Reading the interface of a minibinder against a DUF2249 protein

The starting design is a helical minibinder of 91 residues, modelled against a bacterial DUF2249 domain-containing protein. It rests on a target helix and the neighbouring loops.

Target sequence: MNLLPQNAQEIEVVGATVPFYKYEENGVTFIQFDSSKAGHPEPMINAMSGLQTIQGDEKLIMLNSKPPMGLFPKIENEFDFEHEEIKPGLTRVVFSKKGQNTTDTNFNDTTCGGGSCSN

Starting binder: NFFSKKVLKEYAEEFRRNMDSTSAKILLPFLLFLRPLGPEGELSESEKAWFRRQSKRLSRKAKRALIKFLEKNGFKDSKAYKFLKRIMGLN

The predicted pose of the binder on its target:
């Protein structure tokens, strides 16, 4: 029971212990893996492998038997995540990189983030 | 921070150059697990069992490389380091 679109391509991910796939939907690139049948600690290892692979606005999809609650505190400073039980015993987690869409320069529609500016 | 993309890629390349491909593929998950655990972390029995199973597939060269990594990254007096040295036969 694969939850992959037909255009998904298998890719190599450094550190992975399960297959990873890459596909595009609606202009967004997804990298996806299924750890729902893997035992601890492999789901966490594969999530971390995927997270270090995604770039820019790419998103990581993790299929797992339950939400990886032990992972979230470790990565929440760098990544946003959402999870949903899509059917009994199968959780889909979507990760994205936090606010890294701009260069080190100031963001054009906000106040200075690290400069000497004041309002 | 939690992920060091640069460090992981450097070790992946070093392992690929300096050991068999099977060992290189096994060691990278070891590093990914051990880094966020840290030197103060303890291994559960299921984690120990996983490390034992994967370590059987490592070459002697790969075992030494992992131990050196742990020493270089502040794990030398950790419980994880002592465990891994023991199961790998490196005293």
């Amino acid at each position: 029971m694969n939850l992959l679109p037909q255009n998904a391509q298998e890719i190599e991910v450094v550190g992975a212990t399960v297959p990873f796939y890459k596909y595009e939907e609606n202009g967004v690139t997804f990298i996806q893996f299924d750890s729902s049948k893997a035992g601890h600690p492999e789901p966490m290892i594969n999530a971390m492998s995927g997270l270090q692979t995604i770039q820019g606005d790419e998103k990581l999809i993790m299929l797992n038997s339950k939400p990886p609650m032990g992972l979230f505190p470790k990565i929440e400073n760098e990544f946003d995540f959402e999870h949903e039980e899509i059917k009994p015993g199968l959780t889909r987690v979507v990760f994205s990189k936090k606010g890294q869409n701009t260069t080190d320069t100031n963001f054009n529609d906000t106040t200075c983030g690290g400069g000497s500016c004041s309002n | 921070n939690f992920f060091s993309k640069k460090v992981l890629k450097e070790y992946a390349e070093e392992f690929r150059r300096n050991m068999d491909s099977t060992s290189a593929k096994i060691l990278l998950p070891f590093l990914l697990f051990l880094r966020p655990l840290g030197p103060e972390g303890e291994l559960s029995e299921s984690e120990k069992a996983w490390f034992r199973r994967q370590s059987k597939r490592l070459s002697r060269k790969a075992k030494r490389a992992l131990i050196k990594f742990l020493e270089k990254n502040g794990f030398k007096d950790s419980k994880a380091y002592k465990f891994l040295k023991r199961i790998m036969g490196l005293n």

Near the binder's N-terminus, Phe2, Lys5 and Leu8 meet the target. Its second helix lays Pro29, Leu32, Phe33 and Pro36 over a largely nonpolar patch around target Gly15, Ile45 and Met48. From its third helix, Glu47 and Trp50 hydrogen-bond to target His40 and Glu42, respectively.

Every structure and shift in binding described here is computed, not measured. Each round makes one change to the reference, the best design so far.

The first round makes p.Leu28Gln in the binder's second helix, where leucine grazes target Val14 and Gly15. This change is expected to weaken the complex. No reliable pose emerges, but a polar amide plausibly suits this nonpolar edge poorly.

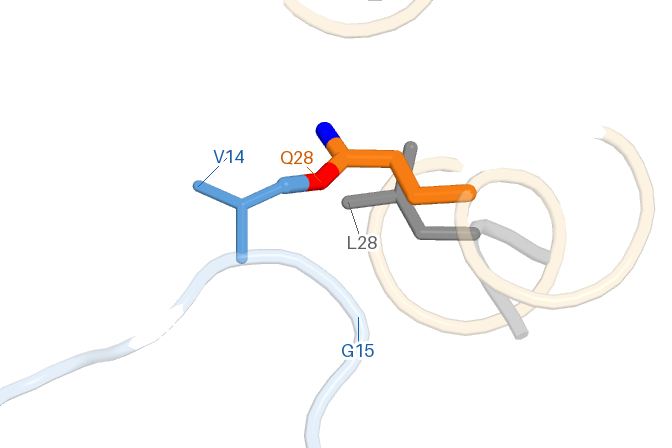
Binder change p.Leu28Gln beside target Val14 and Gly15, with the old side chain gray, the new one orange and target residues blue. Here and below, any dashes link polar atoms that lie close in one sampled model; the discussion ignores those that don't recur across predictions.

Next, p.Phe2His replaces a loop residue that lies against target Met48 and Ile75. The predicted verdict is worse binding. The variant's placement is uncertain, though the smaller, more polar histidine may cover these hydrophobic residues less well.

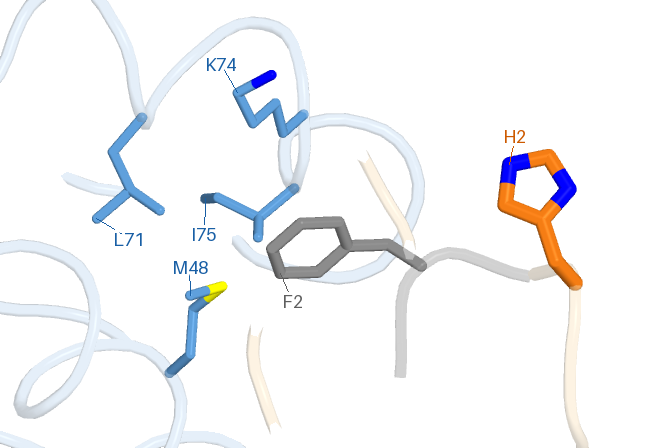
The p.Phe2His variant laid onto the reference pose, near target Met48 and Ile75.

The change p.Leu32Phe falls in the second helix, where leucine sits against target Gly15, Ile45, Met48 and Ser49. Computationally, this binder compares unfavorably with the reference. It finds no dependable pose, perhaps because a rigid ring fits badly into the space leucine fills.

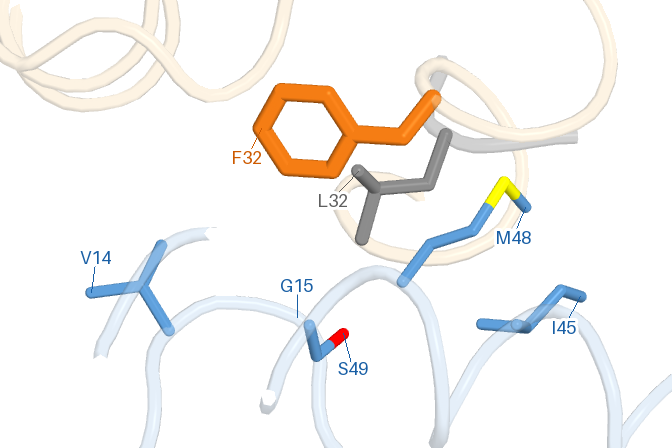
The p.Leu32Phe variant laid onto the reference pose, near target Gly15, Ile45, Met48 and Ser49.

In the third helix, p.Glu47Gln alters the residue that leans on target His40 and hydrogen-bonds to it. Predicted binding deteriorates sharply, and the model cannot place the binder with confidence. Glutamine keeps the shape but loses the charge, which suggests that the carboxylate matters.

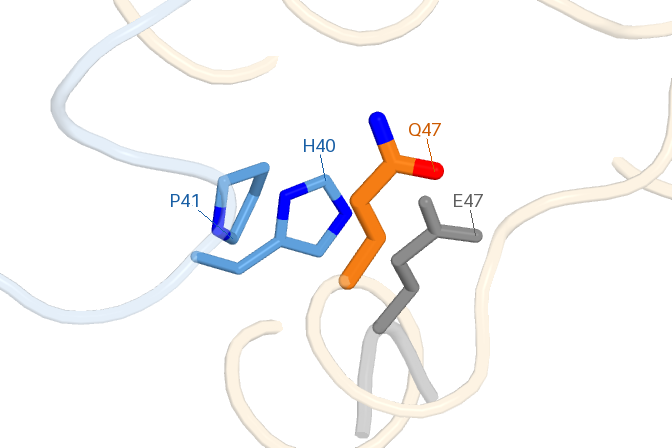
The p.Glu47Gln variant laid onto the reference pose, near target His40 and Pro41.

Now p.Lys5Glu reverses a charge in the first helix, where lysine packs against target Gln52. Following this change, the complex is predicted to be less stable. No trustworthy pose shows why, though shorter glutamate may lose the packing that lysine's long stem provides.

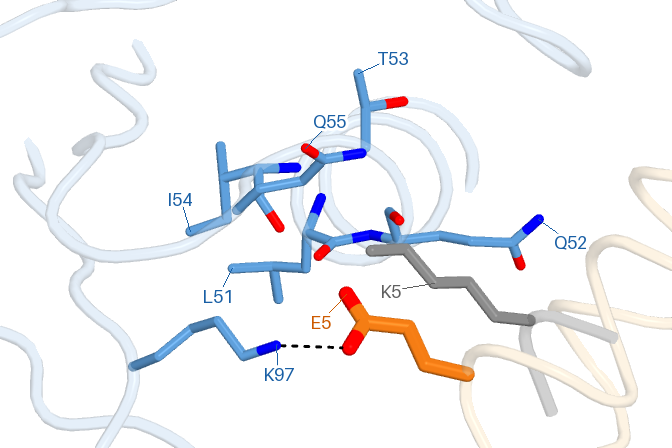
The change p.Lys5Glu, with target residues including Gln52 and Lys97.

With p.Phe3Val, the change is to a loop residue that only brushes target Gln52. This variant is predicted to engage the target far less strongly than the reference does. Its pose is unresolved, and so faint an original contact does not explain the loss.

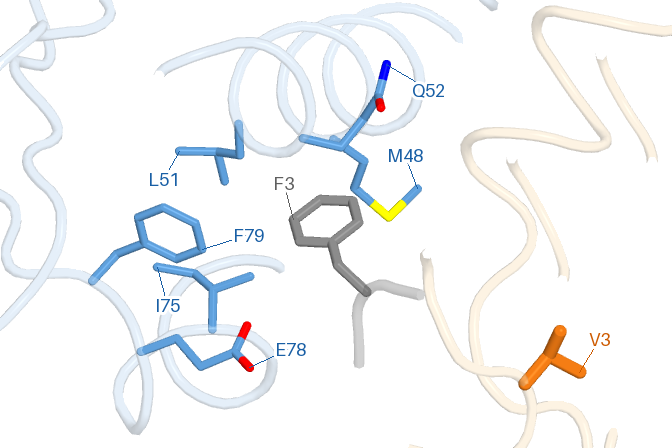
The p.Phe3Val variant laid onto the reference pose, near target Met48, Gln52 and Phe79.

In the first helix, p.Leu8Met replaces a leucine resting on target Val14 and Gln52. Note that this change is expected to weaken the complex. The model offers no firm pose, but flexible methionine may make a less well-defined contact than leucine.

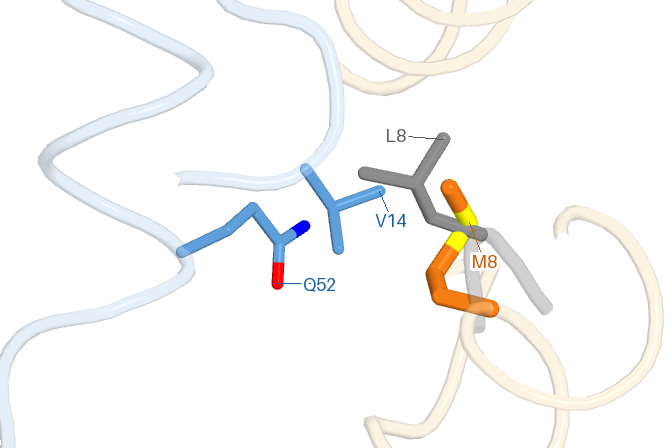
The change p.Leu8Met beside target Val14 and Gln52.

The change p.Pro36Leu acts on the second helix, where proline touches target Met48. The predicted verdict is improved binding, and this variant becomes the reference. Leu36 packs against target Met44, Met48 and Lys74, and its backbone hydrogen-bonds to Lys74. The likely gain is a longer hydrophobic side chain reaching surface that proline leaves uncovered.

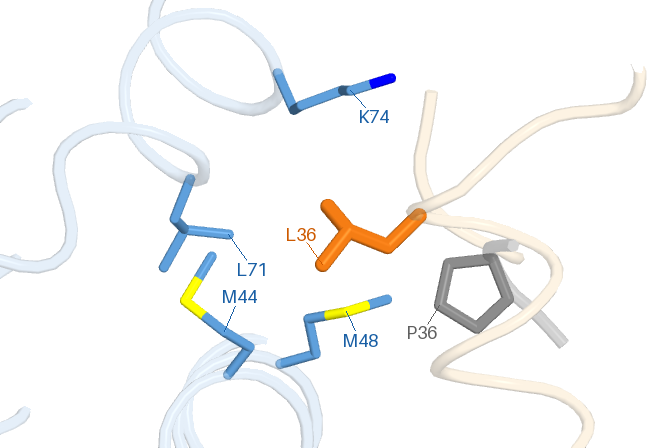
The change p.Pro36Leu among target Met44, Met48, Leu71 and Lys74.

Next, p.Glu47Arg puts a positive charge in place of the glutamate bonded to target His40. Computationally, this binder fares far worse than the reference. No convincing pose remains. Arginine's side chain donates hydrogen bonds, so it probably cannot stand in for an acceptor.

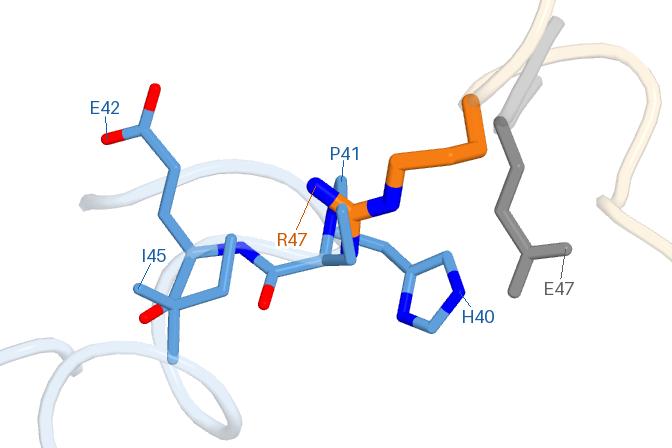
The p.Glu47Arg variant laid onto the reference pose, near target His40, Pro41 and Glu42.

The change p.Leu32Arg replaces a leucine that, in the current reference, contacts target Gly15 and Ser49. Predicted binding deteriorates greatly, with no settled pose. A long, charged side chain is probably costly to bury in this close-fitting spot.

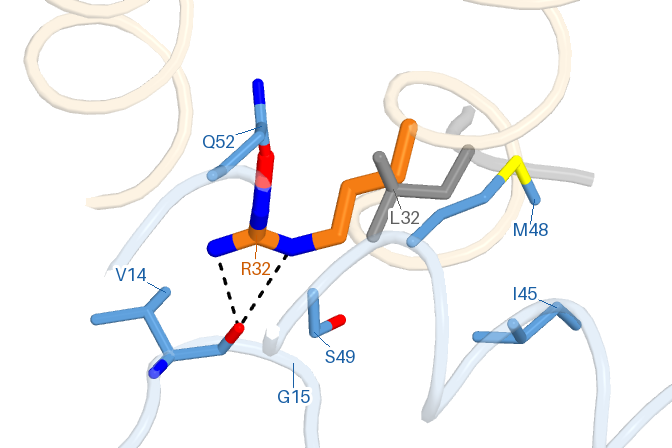
The change p.Leu32Arg near target Gly15, Ile45, Met48 and Ser49.

Further along the second helix, p.Leu37Phe enlarges a residue that just reaches target Lys74. The resulting complex is predicted to be less stable. Phe37 does pack on Lys74, but the binder shifts. Its Leu32 gains contact with target Gln52, while Pro29 leaves target Thr17 and Trp50 loses its hydrogen bond to target Glu42. The local gain seems to cost more elsewhere.

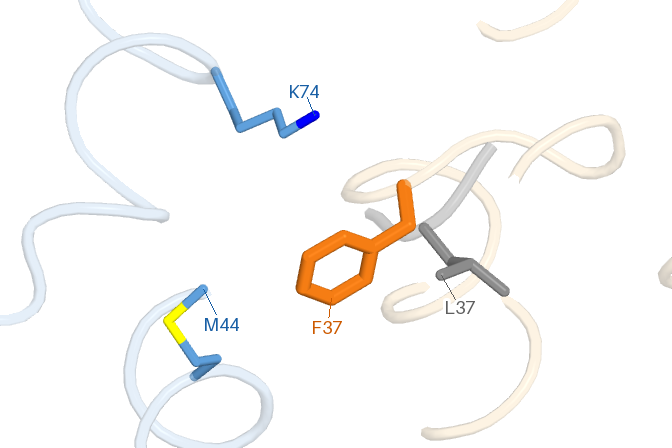
The change p.Leu37Phe beside target Met44 and Lys74.

With p.Glu47Met, a nonpolar side chain replaces the hydrogen-bonding partner of target His40. This variant is predicted to engage the target much less strongly than the reference does, and its position is uncertain. Taken with glutamine and arginine, the result suggests that similar length cannot replace the negative charge.

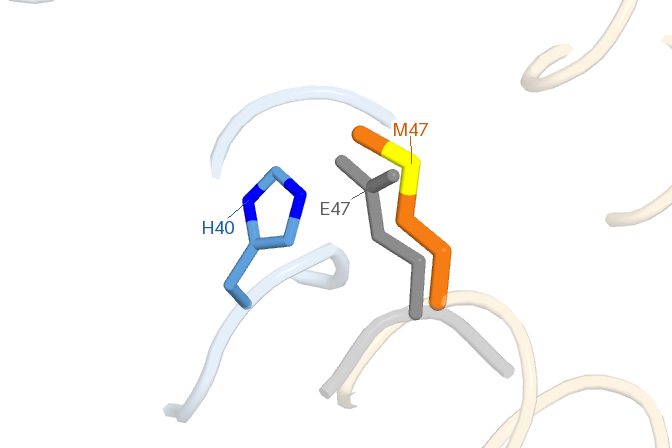
The change p.Glu47Met beside target His40.

Then p.Leu32Tyr exchanges the leucine over target Gly15 and Ser49 for a hydroxyl-bearing ring. This change is expected to weaken the complex. Tyr32 keeps both contacts and adds target Met48, so the contacts alone do not explain it. Since phenylalanine and arginine also lose, the site probably prefers a compact aliphatic residue.

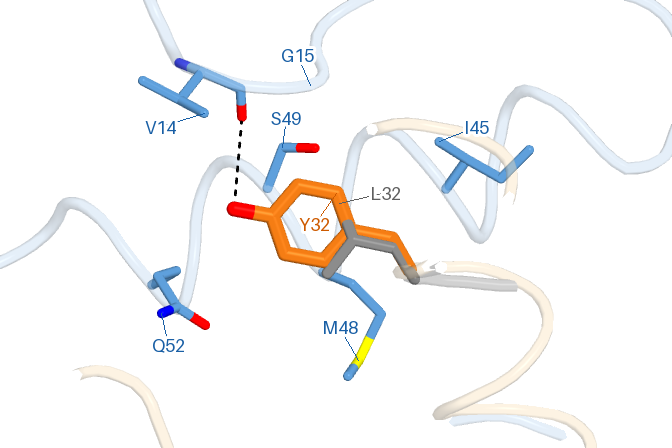
The change p.Leu32Tyr near target Gly15, Met48 and Ser49.

The change p.Leu36Ala trims the residue that packs on target Met44, Met48 and Lys74 and bonds to Lys74 through its backbone. The predicted verdict is worse binding. Ala36 retains only the Met48 contact, as proline did. Leucine's advantage therefore seems to come from its reach, beyond simply removing proline from a helix.

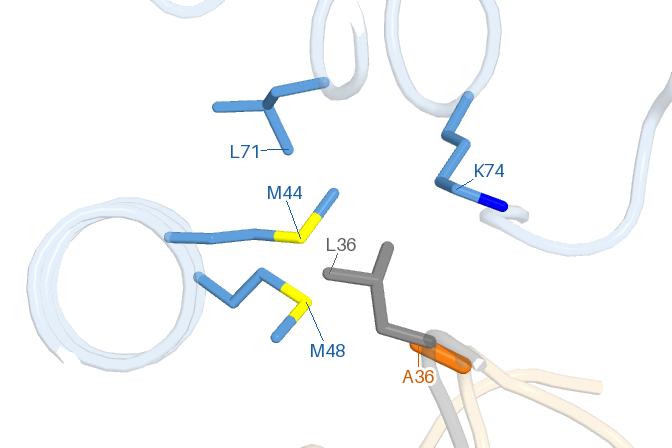
The change p.Leu36Ala among target Met44, Met48, Leu71 and Lys74.

Back in the first helix, p.Leu8Phe replaces a leucine that now touches only target Val14. Computationally, this binder compares favorably with the reference and takes its place. Phe8 lies against both Val14 and Gln52. A broad, rigid ring plausibly spans them better than leucine or flexible methionine.

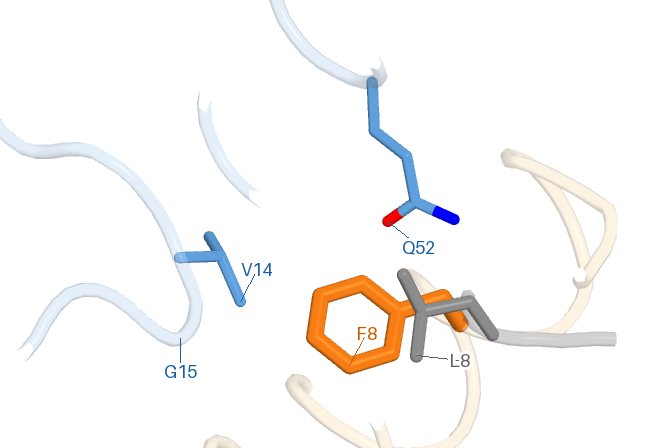
The change p.Leu8Phe beside target Val14, Gly15 and Gln52.

In the third helix, p.Ser46Glu lengthens a residue that makes only glancing contact with target His40. Predicted binding improves, and the change joins the reference. Glu46 packs against His40 alongside binder Glu47. Greater reach may be responsible, and the added negative charge could help if the histidine is partly protonated.

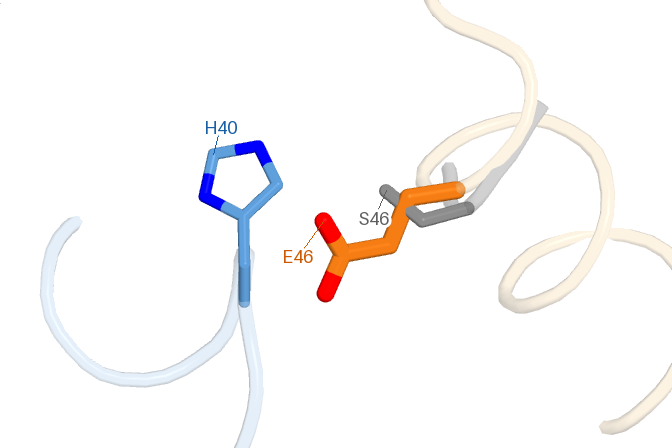
The change p.Ser46Glu beside target His40.

The change p.Phe2His returns, on a reference in which Phe2 has no lasting contact with the target. This time the complex is predicted to be about equally stable, and the reference stays. His2 makes no consistent contact either. The earlier penalty presumably depended on this position lying in the interface.

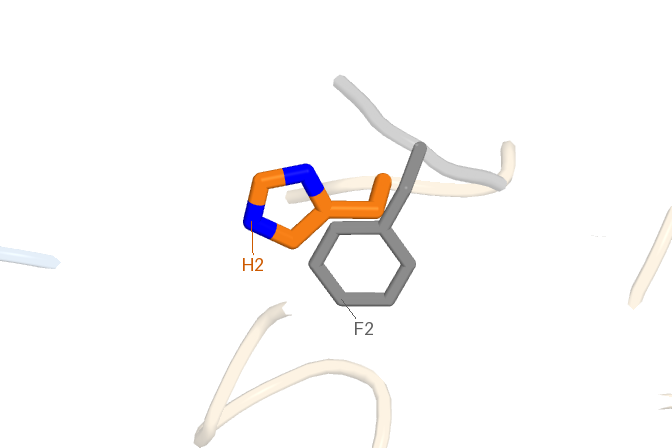
The change p.Phe2His, with no target residue near enough to be drawn.

The change p.Leu28Ile swaps isomers where the second helix skims target Val14 and Gly15. This variant is predicted to engage the target about as strongly as the reference does, and it is not kept. Ile28 packs more fully against both residues, without evident benefit. Together with the glutamine result, this suggests that nonpolar character matters more here than branching.

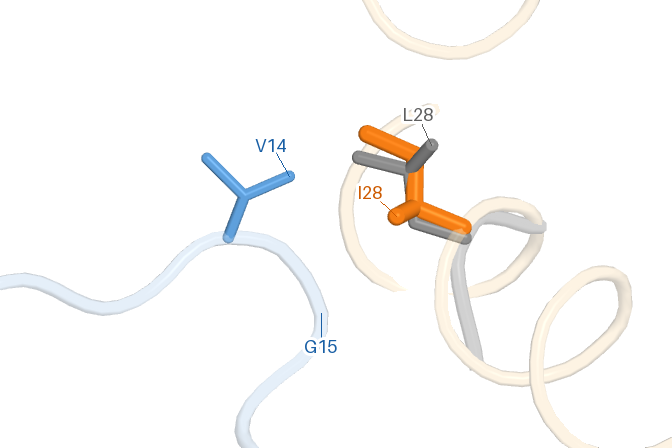
The change p.Leu28Ile beside target Val14 and Gly15.

The best design overall carries p.Leu8Phe, p.Pro36Leu and p.Ser46Glu. It is predicted to bind far better than the starting design, and its interface is modelled with confidence.

Final binder: NFFSKKVFKEYAEEFRRNMDSTSAKILLPFLLFLRLLGPEGELSEEEKAWFRRQSKRLSRKAKRALIKFLEKNGFKDSKAYKFLKRIMGLN

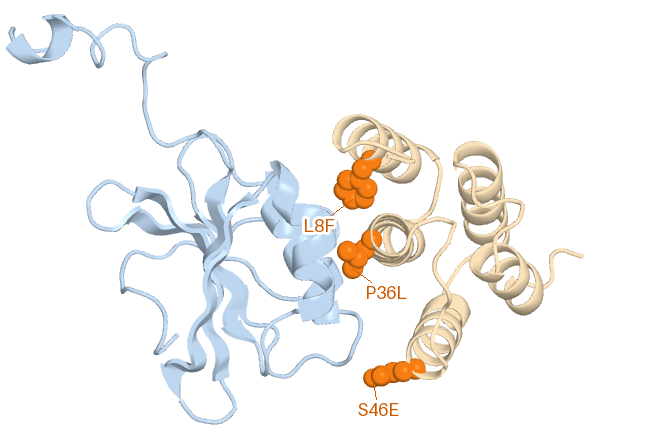
The final complex, with the target pale blue, the binder pale orange and side chains that differ from the start as orange spheres.

For this target, the predictions favor a fitted hydrophobic surface with acidic residues at one end. On the binder, they favor leucine at 36 to reach target Met44, Met48 and Lys74, leucine at 32 over target Gly15, Ile45 and Ser49, phenylalanine at 8 across target Val14 and Gln52, and a nonpolar residue at 28. Target His40 is best met by glutamates at 46 and 47, with every replacement tried at 47 heavily penalized. Binder Pro29, Phe33 and Trp50 also cover target Ile45, and Arg35 rests on target Met48, but these positions are untested.

The predictions argue against aromatic rings or arginine at binder position 32, alanine or proline at 36, phenylalanine at 37, methionine at 8 and glutamine at 28. On the starting design they also favor keeping Phe3 and Lys5, although the latter ends up near the like-charged target Lys97. An added contact is worth having only when the rest of the interface can accommodate it.